User: I have a 64-residue minibinder aimed at gluconokinase from Arthrobacter.

Target sequence: MAGLRPMAIMGVSGSGKTVLGQALGKRLGIPFIDADDLHPASNKALMAAGIPLTDADRIPWLNVVAATIAKGVSENQPSVVACSALKRTYRDLLRTQVSDLLLIYIDGAAEVIARRLEDREHEYMPASLLASQIATLEQPEADEAYIRVPAELTVEESADLILGTLHLSLAAPRAD

Starting design: MSERSARDLAILLAGAARLDSEEFERAYEEVKKQNPSPALLAFADEIYEAYKKGKSASPFIGKV

Folding the sequences together gives this model.
Amino acid sequence: MAGLRPMAIMGVSGSGKTVLGQALGKRLGIPFIDADDLHPASNKALMAAGIPLTDADRIPWLNVVAATIAKGVSENQPSVVACSALKRTYRDLLRTQVSDLLLIYIDGAAEVIARRLEDREHEYMPASLLASQIATLEQPEADEAYIRVPAELTVEESADLILGTLHLSLAAPRAD
Amino acid sequence: MSERSARDLAILLAGAARLDSEEFERAYEEVKKQNPSPALLAFADEIYEAYKKGKSASPFIGKV
């Protein structure tokens, strides 16, 4: 996979990160990693209790995520990672080990999730956790490498857009 | 099967960064011709309107 960058799919919980990440991994023939699987047991207990994680809770986890991605890159196997990297500082921490990380930002999921809650559908996500994630979200900045996709697109539409964008970028000479 | 629609949308997205106006307009028209889903059309419209106003791609695609 010449020139393929490791990818982190970001967005709030319920935005479709896992489904899109699995689809991209399959189409590219590369591993998909769910960063939530890499949480220490103490974080998993907090999340199961509906208690929002603090920055201090996230730092050890993000270091493990970054190391996992970096190991794959060193072995010529970039990955697609689903990760709720909502703050710029979280993304910067990942980049200390994965300098060529490309973000896939699923945008608009908070409004979709809020609408589902208003429709009295029984989503198994406490409203306090969703509100905390929305309040924490810092959109990718212009100096970050990212592709934004609307949450309203189907998985296949999003994957097609992302792969088409990557194809055009890989066709152009890279500036080193 | 949707390879052409994905390519046209990718061209539109990349054009918000770097295309000349003729290529951008052509890519937008091609997306519309593919009978896109409402969500895909809405996104294409959003890119198009941002392009017409200021030609900045940063709301949709960063340093790629």
């Amino acid at each position: 996979m010449a020139g393929l960058r490791p990818m982190a799919i970001m967005g709030v919980s319920g935005s479709g990160k896992t489904v899109l990440g699995q689809a991209l991994g399959k189409r590219l023939g590369i591993p998909f990693i769910d960063a939530d699987d890499l949480h220490p047991a103490s974080n998993k207990a907090l999340m199961a209790a509906g208690i929002p994680l603090t920055d201090a809770d996230r730092i050890p986890w993000l270091n493990v995520v970054a190391a996992t991605i970096a190991k794959g890159v060193s072995e010529n196997q970039p990955s697609v990672v689903a990760c709720s990297a909502l703050k710029r500082t979280y993304r910067d921490l990942l980049r200390t080990q994965v300098s060529d990380l490309l973000l896939i930002y699923i945008d608009g999921a908070a409004e979709v999730i809020a609408r589902r809650l208003e429709d009295r559908e029984h989503e198994y996500m406490p409203a306090s956790l969703l509100a905390s994630q929305i309040a924490t979200l810092e959109q990718p900045e212009a100096d970050e490498a990212y592709i934004r996709v609307p949450a309203e697109l189907t998985v296949e539409e999003s994957a097609d857009l992302i792969l088409g964008t990557l194809h055009l970028s890989l066709a152009a000479p890279r500036a080193d | 099967m949707s390879e052409r629609s994905a390519r046209d949308l990718a061209i539109l997205l990349a054009g918000a960064a770097r295309l000349d106006s003729e290529e951008f307009e052509r890519a937008y028209e091609e997306v519309k011709k593919q009978n896109p889903s409402p969500a895909l059309l809405a996104f294409a419209d959003e890119i198009y309107e941002a392009y017409k106003k200021g030609k900045s791609a940063s709301p949709f695609i960063g340093k790629v």

How does it sit?

Advisor: The binder's first and third helices lie against the target helix that includes Glu157, Asp160 and Leu161. Its tail, Ser58 to Lys63, runs along the target strand holding Tyr146 and Arg148, making backbone hydrogen bonds. All structures and binding effects here are computed, not measured.

User: Binder Leu9, in the first helix, rests on target Leu161. Would Leu9 to Glu be a predicted gain or loss?

Advisor: A loss. No reliable bound arrangement emerges, probably because a charge replaces one partner in a hydrophobic contact. The starting design remains the parent, the best so far.

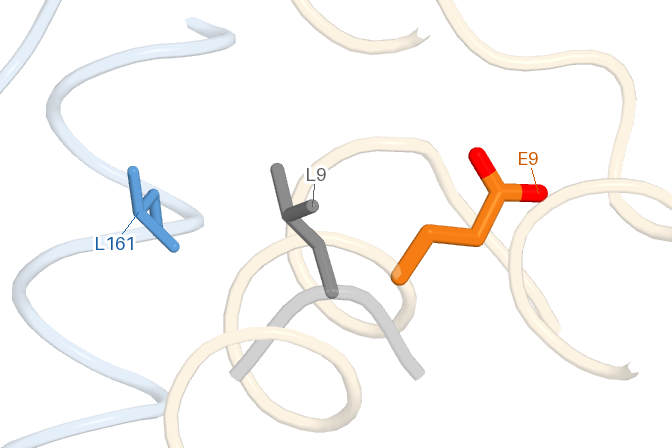
Leu9 to Glu overlaid on the parent's pose near Leu161, with the old side chain gray, the new one orange and target residues blue. The close-ups each come from a single predicted structure, whose polar contacts are dashed; the text goes by what most predictions agree on, which may be fewer bonds.

User: Gly62, in the binder's tail, pairs backbones with target Tyr146. Evaluate Gly62 to Ser: better binder, worse or equivalent?

Advisor: Better, as modelled. Serine keeps the pairing, packs against Tyr146 and hydrogen bonds to the backbone of target Ala142 and Glu144, while binder Lys63 rearranges its contacts. The small hydroxyl likely helps fasten the tail. This becomes the parent.

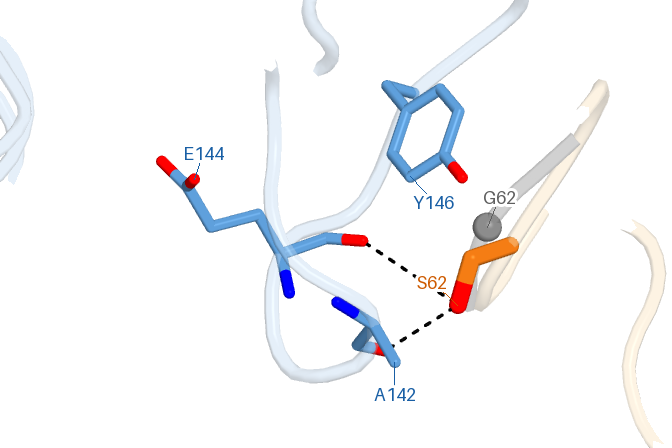
Gly62 to Ser beside target Ala142, Glu144 and Tyr146.

User: Binder Glu23, in the second helix, grazes target Asp176, and Leu40, in the third, packs against target Leu153 and Glu157. If I introduce Glu23 to Leu and Leu40 to Lys, does binding go down?

Advisor: Yes, predicted binding drops sharply, with no dependable placement on the target. Putting a charge at the well-packed position 40 is the likelier cause, but this design cannot separate the substitutions. Neither is kept.

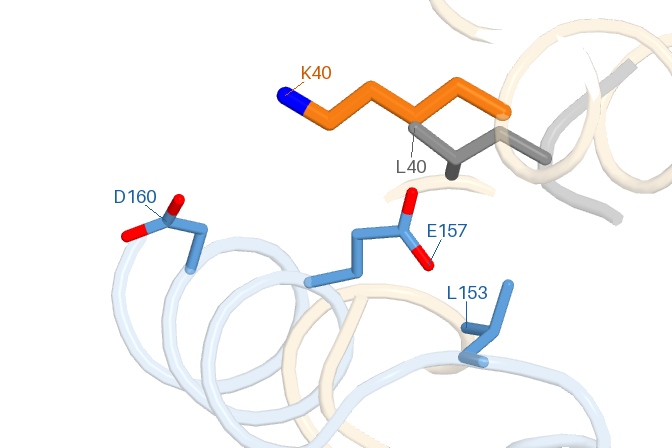
Leu40 to Lys overlaid on the parent's pose near target Leu153, Glu157 and Asp160.

User: Binder Ser37, in the loop before the third helix, hydrogen bonds to target Glu157, which Leu40 also touches. Would Ser37 to Asn with Leu40 to Glu be a gain or a loss?

Advisor: A large predicted loss, and the complex is uncertain. Glu40 could repel Glu157, and Asn37 could fit the hydrogen bond poorly. Either or both may be responsible, and the parent stays.

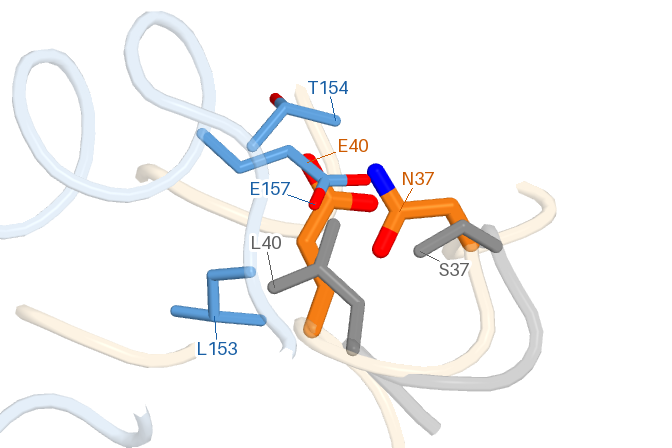
Ser37 to Asn and Leu40 to Glu overlaid on the parent's pose near target Leu153, Thr154 and Glu157.

User: Leu19, in a binder loop, has no consistent target contact. How does Leu19 to Val rate: better, worse or equivalent?

Advisor: About equivalent in the prediction. Valine also makes no lasting contact. The third helix loses some interactions, including binder Glu46's salt bridge to target Arg148, without evident cost. The parent keeps leucine.

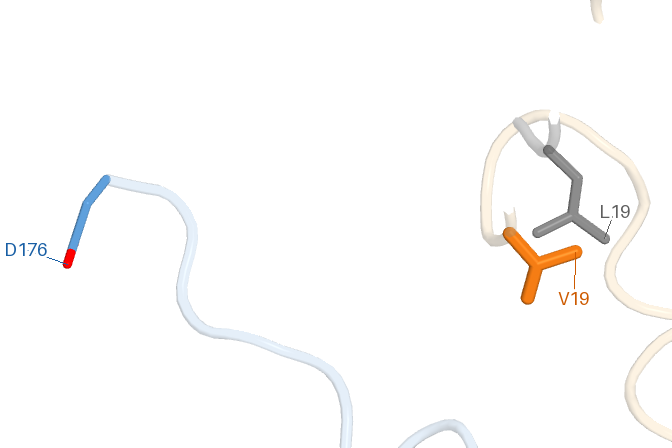
Leu19 to Val with target Asp176.

User: Glu3, early in the first helix, also lacks a stable target contact. So with Glu3 to Ser, does binding go down?

Advisor: No, it is predicted to go up. Ser3 only brushes target Asp160, which explains little. Removing a negative charge near that acidic residue may ease repulsion. Ser3 is carried forward.

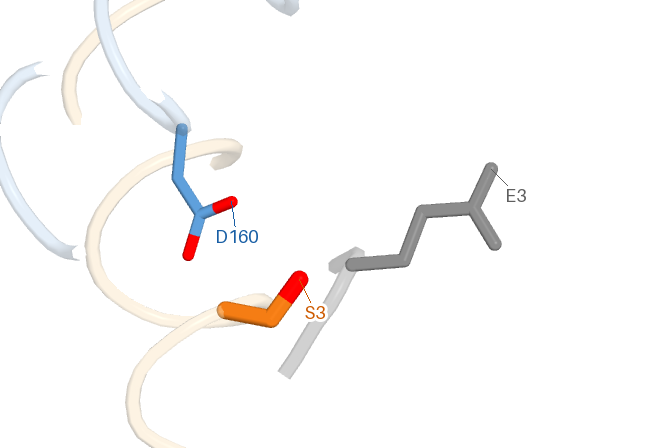
Glu3 to Ser near target Asp160, with the parent overlaid on the new pose.

User: Binder Ala6, in the first helix, touches target Asp160. Phe60, in the tail, pairs backbones with target Arg148 and packs against it. Are Ala6 to His and Phe60 to Ala together a gain or a loss?

Advisor: A large computed loss. His6 adds a hydrogen bond to Asp160. Ala60 keeps the pairing but loses the packing, and binder Ser58 loses its bond to target Tyr146. A looser tail or a crowded helix could explain it, so neither substitution can be singled out. Both are dropped.

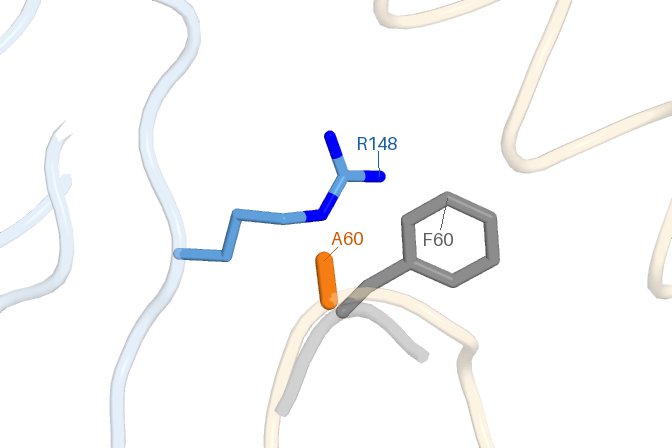
Phe60 to Ala beside target Arg148.

User: Ala10, in the binder's first helix, sits against target Gly164 and Thr165. Evaluate Ala10 to Leu.

Advisor: A much worse binder, by prediction, so alanine stays. Leucine keeps those contacts and adds target Leu161, but the helices probably approach too closely here to accommodate its bulk comfortably.

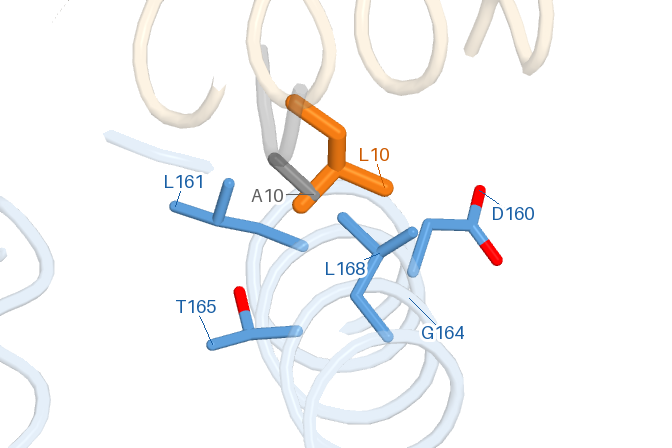
Ala10 to Leu among target Asp160, Leu161, Gly164, Thr165 and Leu168.

User: Back to Leu19, the loop residue with no regular target contact. If I introduce Leu19 to Gly, does binding fall?

Advisor: No, modelled binding rises, and glycine joins the parent. It makes no steady contact either, so the interface offers no explanation. Perhaps the loop benefits from backbone freedom that neither leucine nor valine allows.

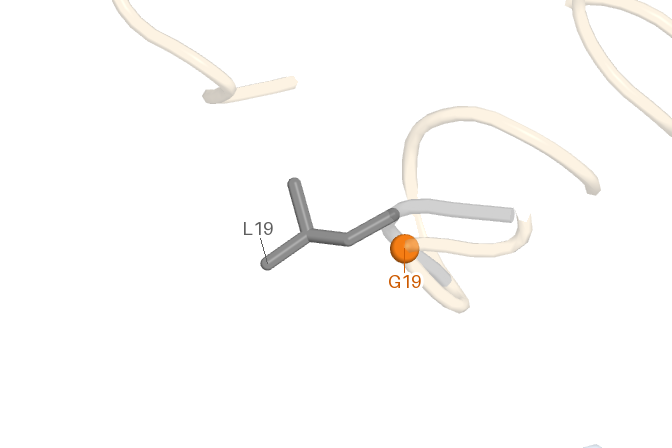
Leu19 to Gly, with no target residue close enough to draw.

User: Binder Phe60 still pairs with and leans on target Arg148. Would Phe60 to Glu be a gain or a loss?

Advisor: A large predicted loss, without a trustworthy bound pose. Glutamate might seem a natural partner for arginine, but the ring's packing, or its support of the tail, apparently matters more. Phe60 stays.

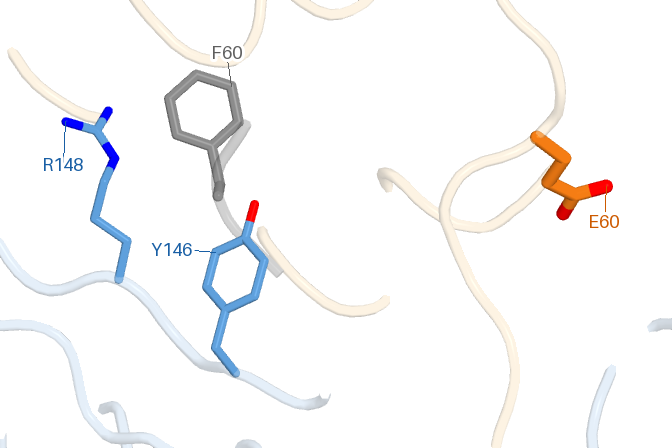
Phe60 to Glu overlaid on the parent's pose near target Tyr146 and Arg148.

User: In the current parent, Ser62 packs against target Ala142 and Tyr146 and hydrogen bonds to both backbones. Is Ser62 to Gly better, worse or equivalent?

Advisor: Worse, as computed. Only the backbone pairing with Tyr146 survives at this position, and binder Lys63 and Val64 lose contacts too. That supports serine's side chain as an anchor, and it is retained.

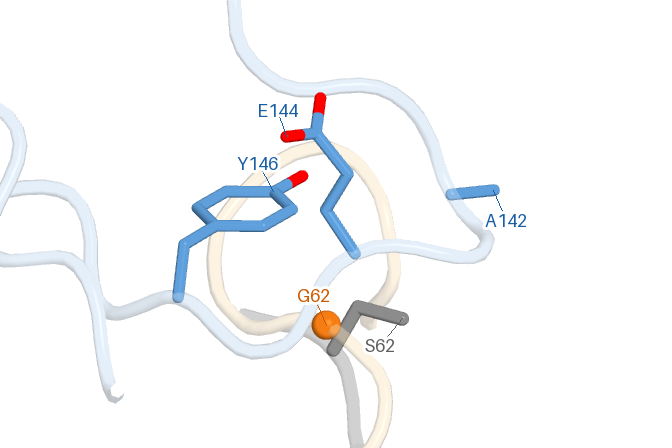
Ser62 to Gly beside target Ala142, Glu144 and Tyr146.

User: Ser2, at the start of the first helix, lightly touches target Arg27 and Asp160. Does Ser2 to Ala bring binding down?

Advisor: No, it holds about steady in the prediction. Those faint contacts fade, suggesting they contribute little, while binder Ala14 picks up target Leu168. The parent is unchanged.

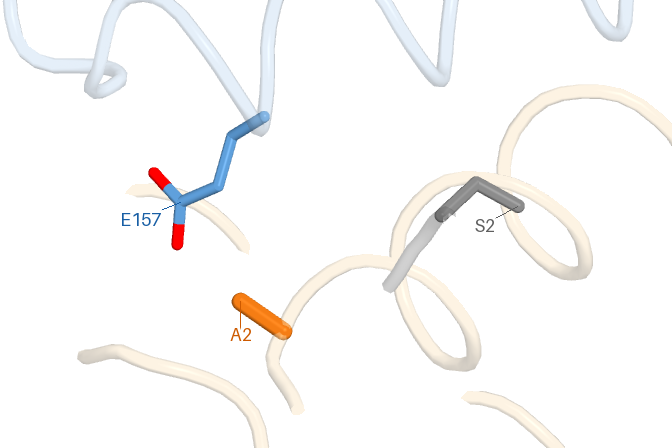
Ser2 to Ala near target Glu157, with the parent overlaid on the new pose.

User: Take Ser62 again, bonded to target Ala142 and Tyr146. Would Ser62 to Lys be a gain or a loss?

Advisor: A predicted loss. Lysine packs against both residues and keeps the Tyr146 pairing, but lacks the hydrogen bond to Ala142. Packing alone seemingly cannot replace the hydroxyl, so serine stays.

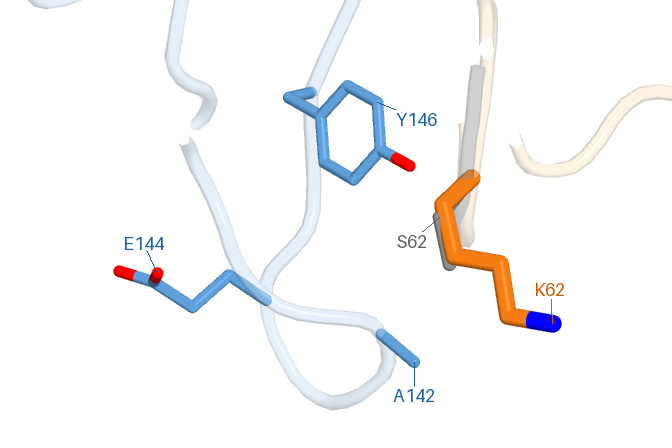
Ser62 to Lys beside target Ala142, Glu144 and Tyr146.

User: With the same contacts in the parent, evaluate Ser62 to Met.

Advisor: Much worse in the model, and not kept. Methionine packs against target Ala145 instead, losing even the Tyr146 pairing, and binder Lys63 loses its bond to target Arg5. The long nonpolar side chain probably displaces the tail.

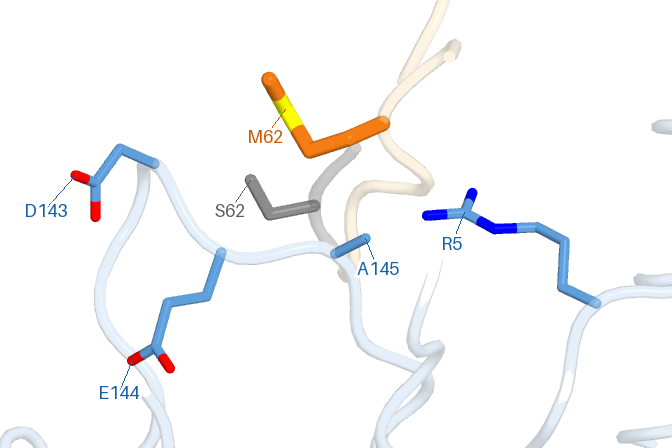
Ser62 to Met near target Arg5, Asp143, Glu144 and Ala145, with the parent overlaid on the new pose.

User: Binder Phe43, in the third helix, packs against target Arg148, Pro150 and Leu161. If I introduce Phe43 to Tyr, does binding go down?

Advisor: No, predicted binding goes up. Tyrosine keeps that packing and hydrogen bonds to the Arg148 backbone. This likely outweighs the contacts that binder Pro59 and Phe60 lose with Arg148. Tyr43 enters the parent.

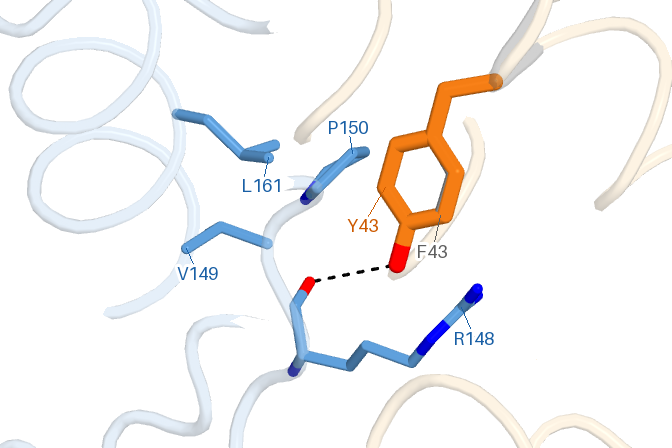
Phe43 to Tyr among target Arg148, Val149, Pro150 and Leu161.

User: Binder Ser37 still hydrogen bonds to target Glu157. Would Ser37 to Met alone be a gain or a loss?

Advisor: A large computed loss. Methionine merely grazes Glu157 and has no hydroxyl to offer its carboxylate, which is the probable reason. Serine stays.

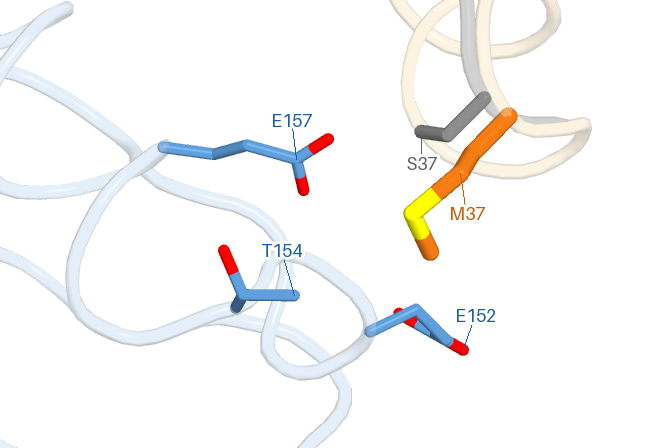
Ser37 to Met near target Glu152, Thr154 and Glu157.

User: Binder Leu40 lies against target Leu153 and Glu157. Evaluate Leu40 to Glu by itself.

Advisor: A far worse binder, as predicted. The binder shifts, Glu40 holds no steady contact, and binder Ala6, Ala14 and Ser62 lose packing. This substitution alone is therefore damaging. Since the design with lysine also fared badly, lost hydrophobic packing is a plausible shared cause. Leu40 stays.

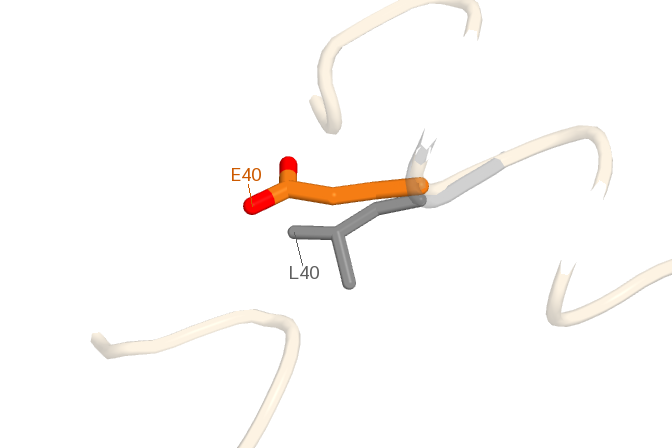
Leu40 to Glu, with the parent overlaid on the new pose and no target residue close enough to draw.

User: In the first helix, Ala14 touches target Leu168, while Ala16 has no consistent target contact. With Ala14 to Ile and Ala16 to Phe, does binding go down?

Advisor: No, it is expected to go up, and both are kept. Ile14 packs against target Thr165 and Leu168, and binder Arg18 reaches target Ala172, although Tyr43 loses some packing. Phe16 makes no lasting target contact. Isoleucine may fill spare room, but Phe16 could help indirectly, so the credit is unresolved.

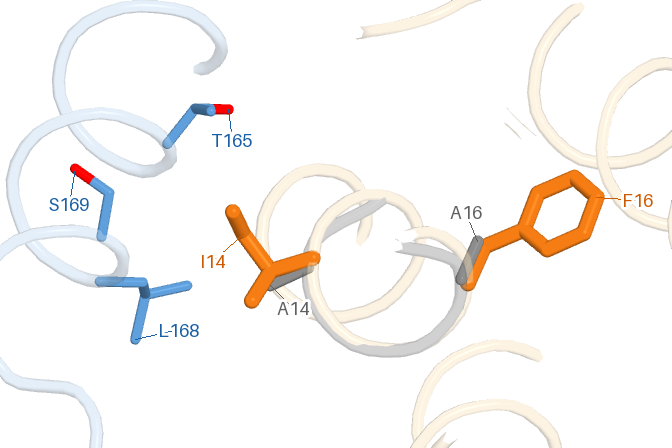
Ala14 to Ile and Ala16 to Phe, with target Thr165, Leu168 and Ser169.

User: Which design is best overall?

Advisor: That last one, with a confidently modelled interface and far better predicted binding than the start. It carries Glu3 to Ser, Ala14 to Ile, Ala16 to Phe, Leu19 to Gly, Phe43 to Tyr and Gly62 to Ser.

Final design: MSSRSARDLAILLIGFARGDSEEFERAYEEVKKQNPSPALLAYADEIYEAYKKGKSASPFISKV

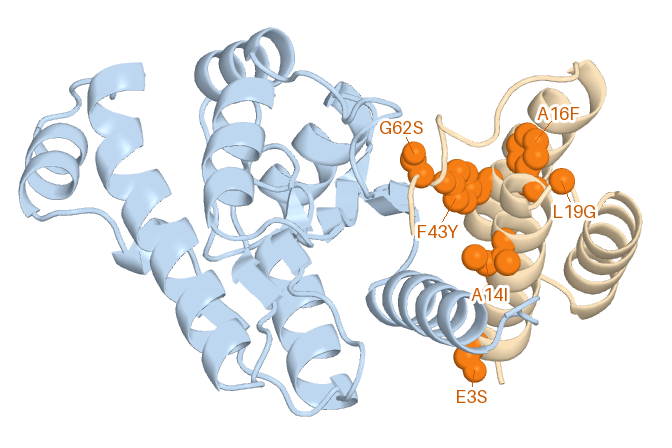
The final complex, with the target pale blue, the binder pale orange and side chains that differ from the start as orange spheres.

User: What does this target want from a binder?

Advisor: The predictions favor hydrophobic packing matched to the available space: binder Leu9 against target Leu161, Leu40 against Leu153, and a small Ala10 against Gly164. Ile14 near target Leu168 looks useful, though it appears only alongside Phe16.

They also favor well-placed hydroxyls: binder Ser37 to target Glu157, Tyr43 to the Arg148 backbone, and Ser62 to the Ala142 backbone. The tail should pair with target Tyr146 and Arg148 and keep Phe60. At the margins, Ser3 and Gly19 are preferred, for less certain reasons.

They argue against glutamate at binder positions 9, 40 and 60, added bulk at 10, and long side chains in place of the serines at 37 and 62.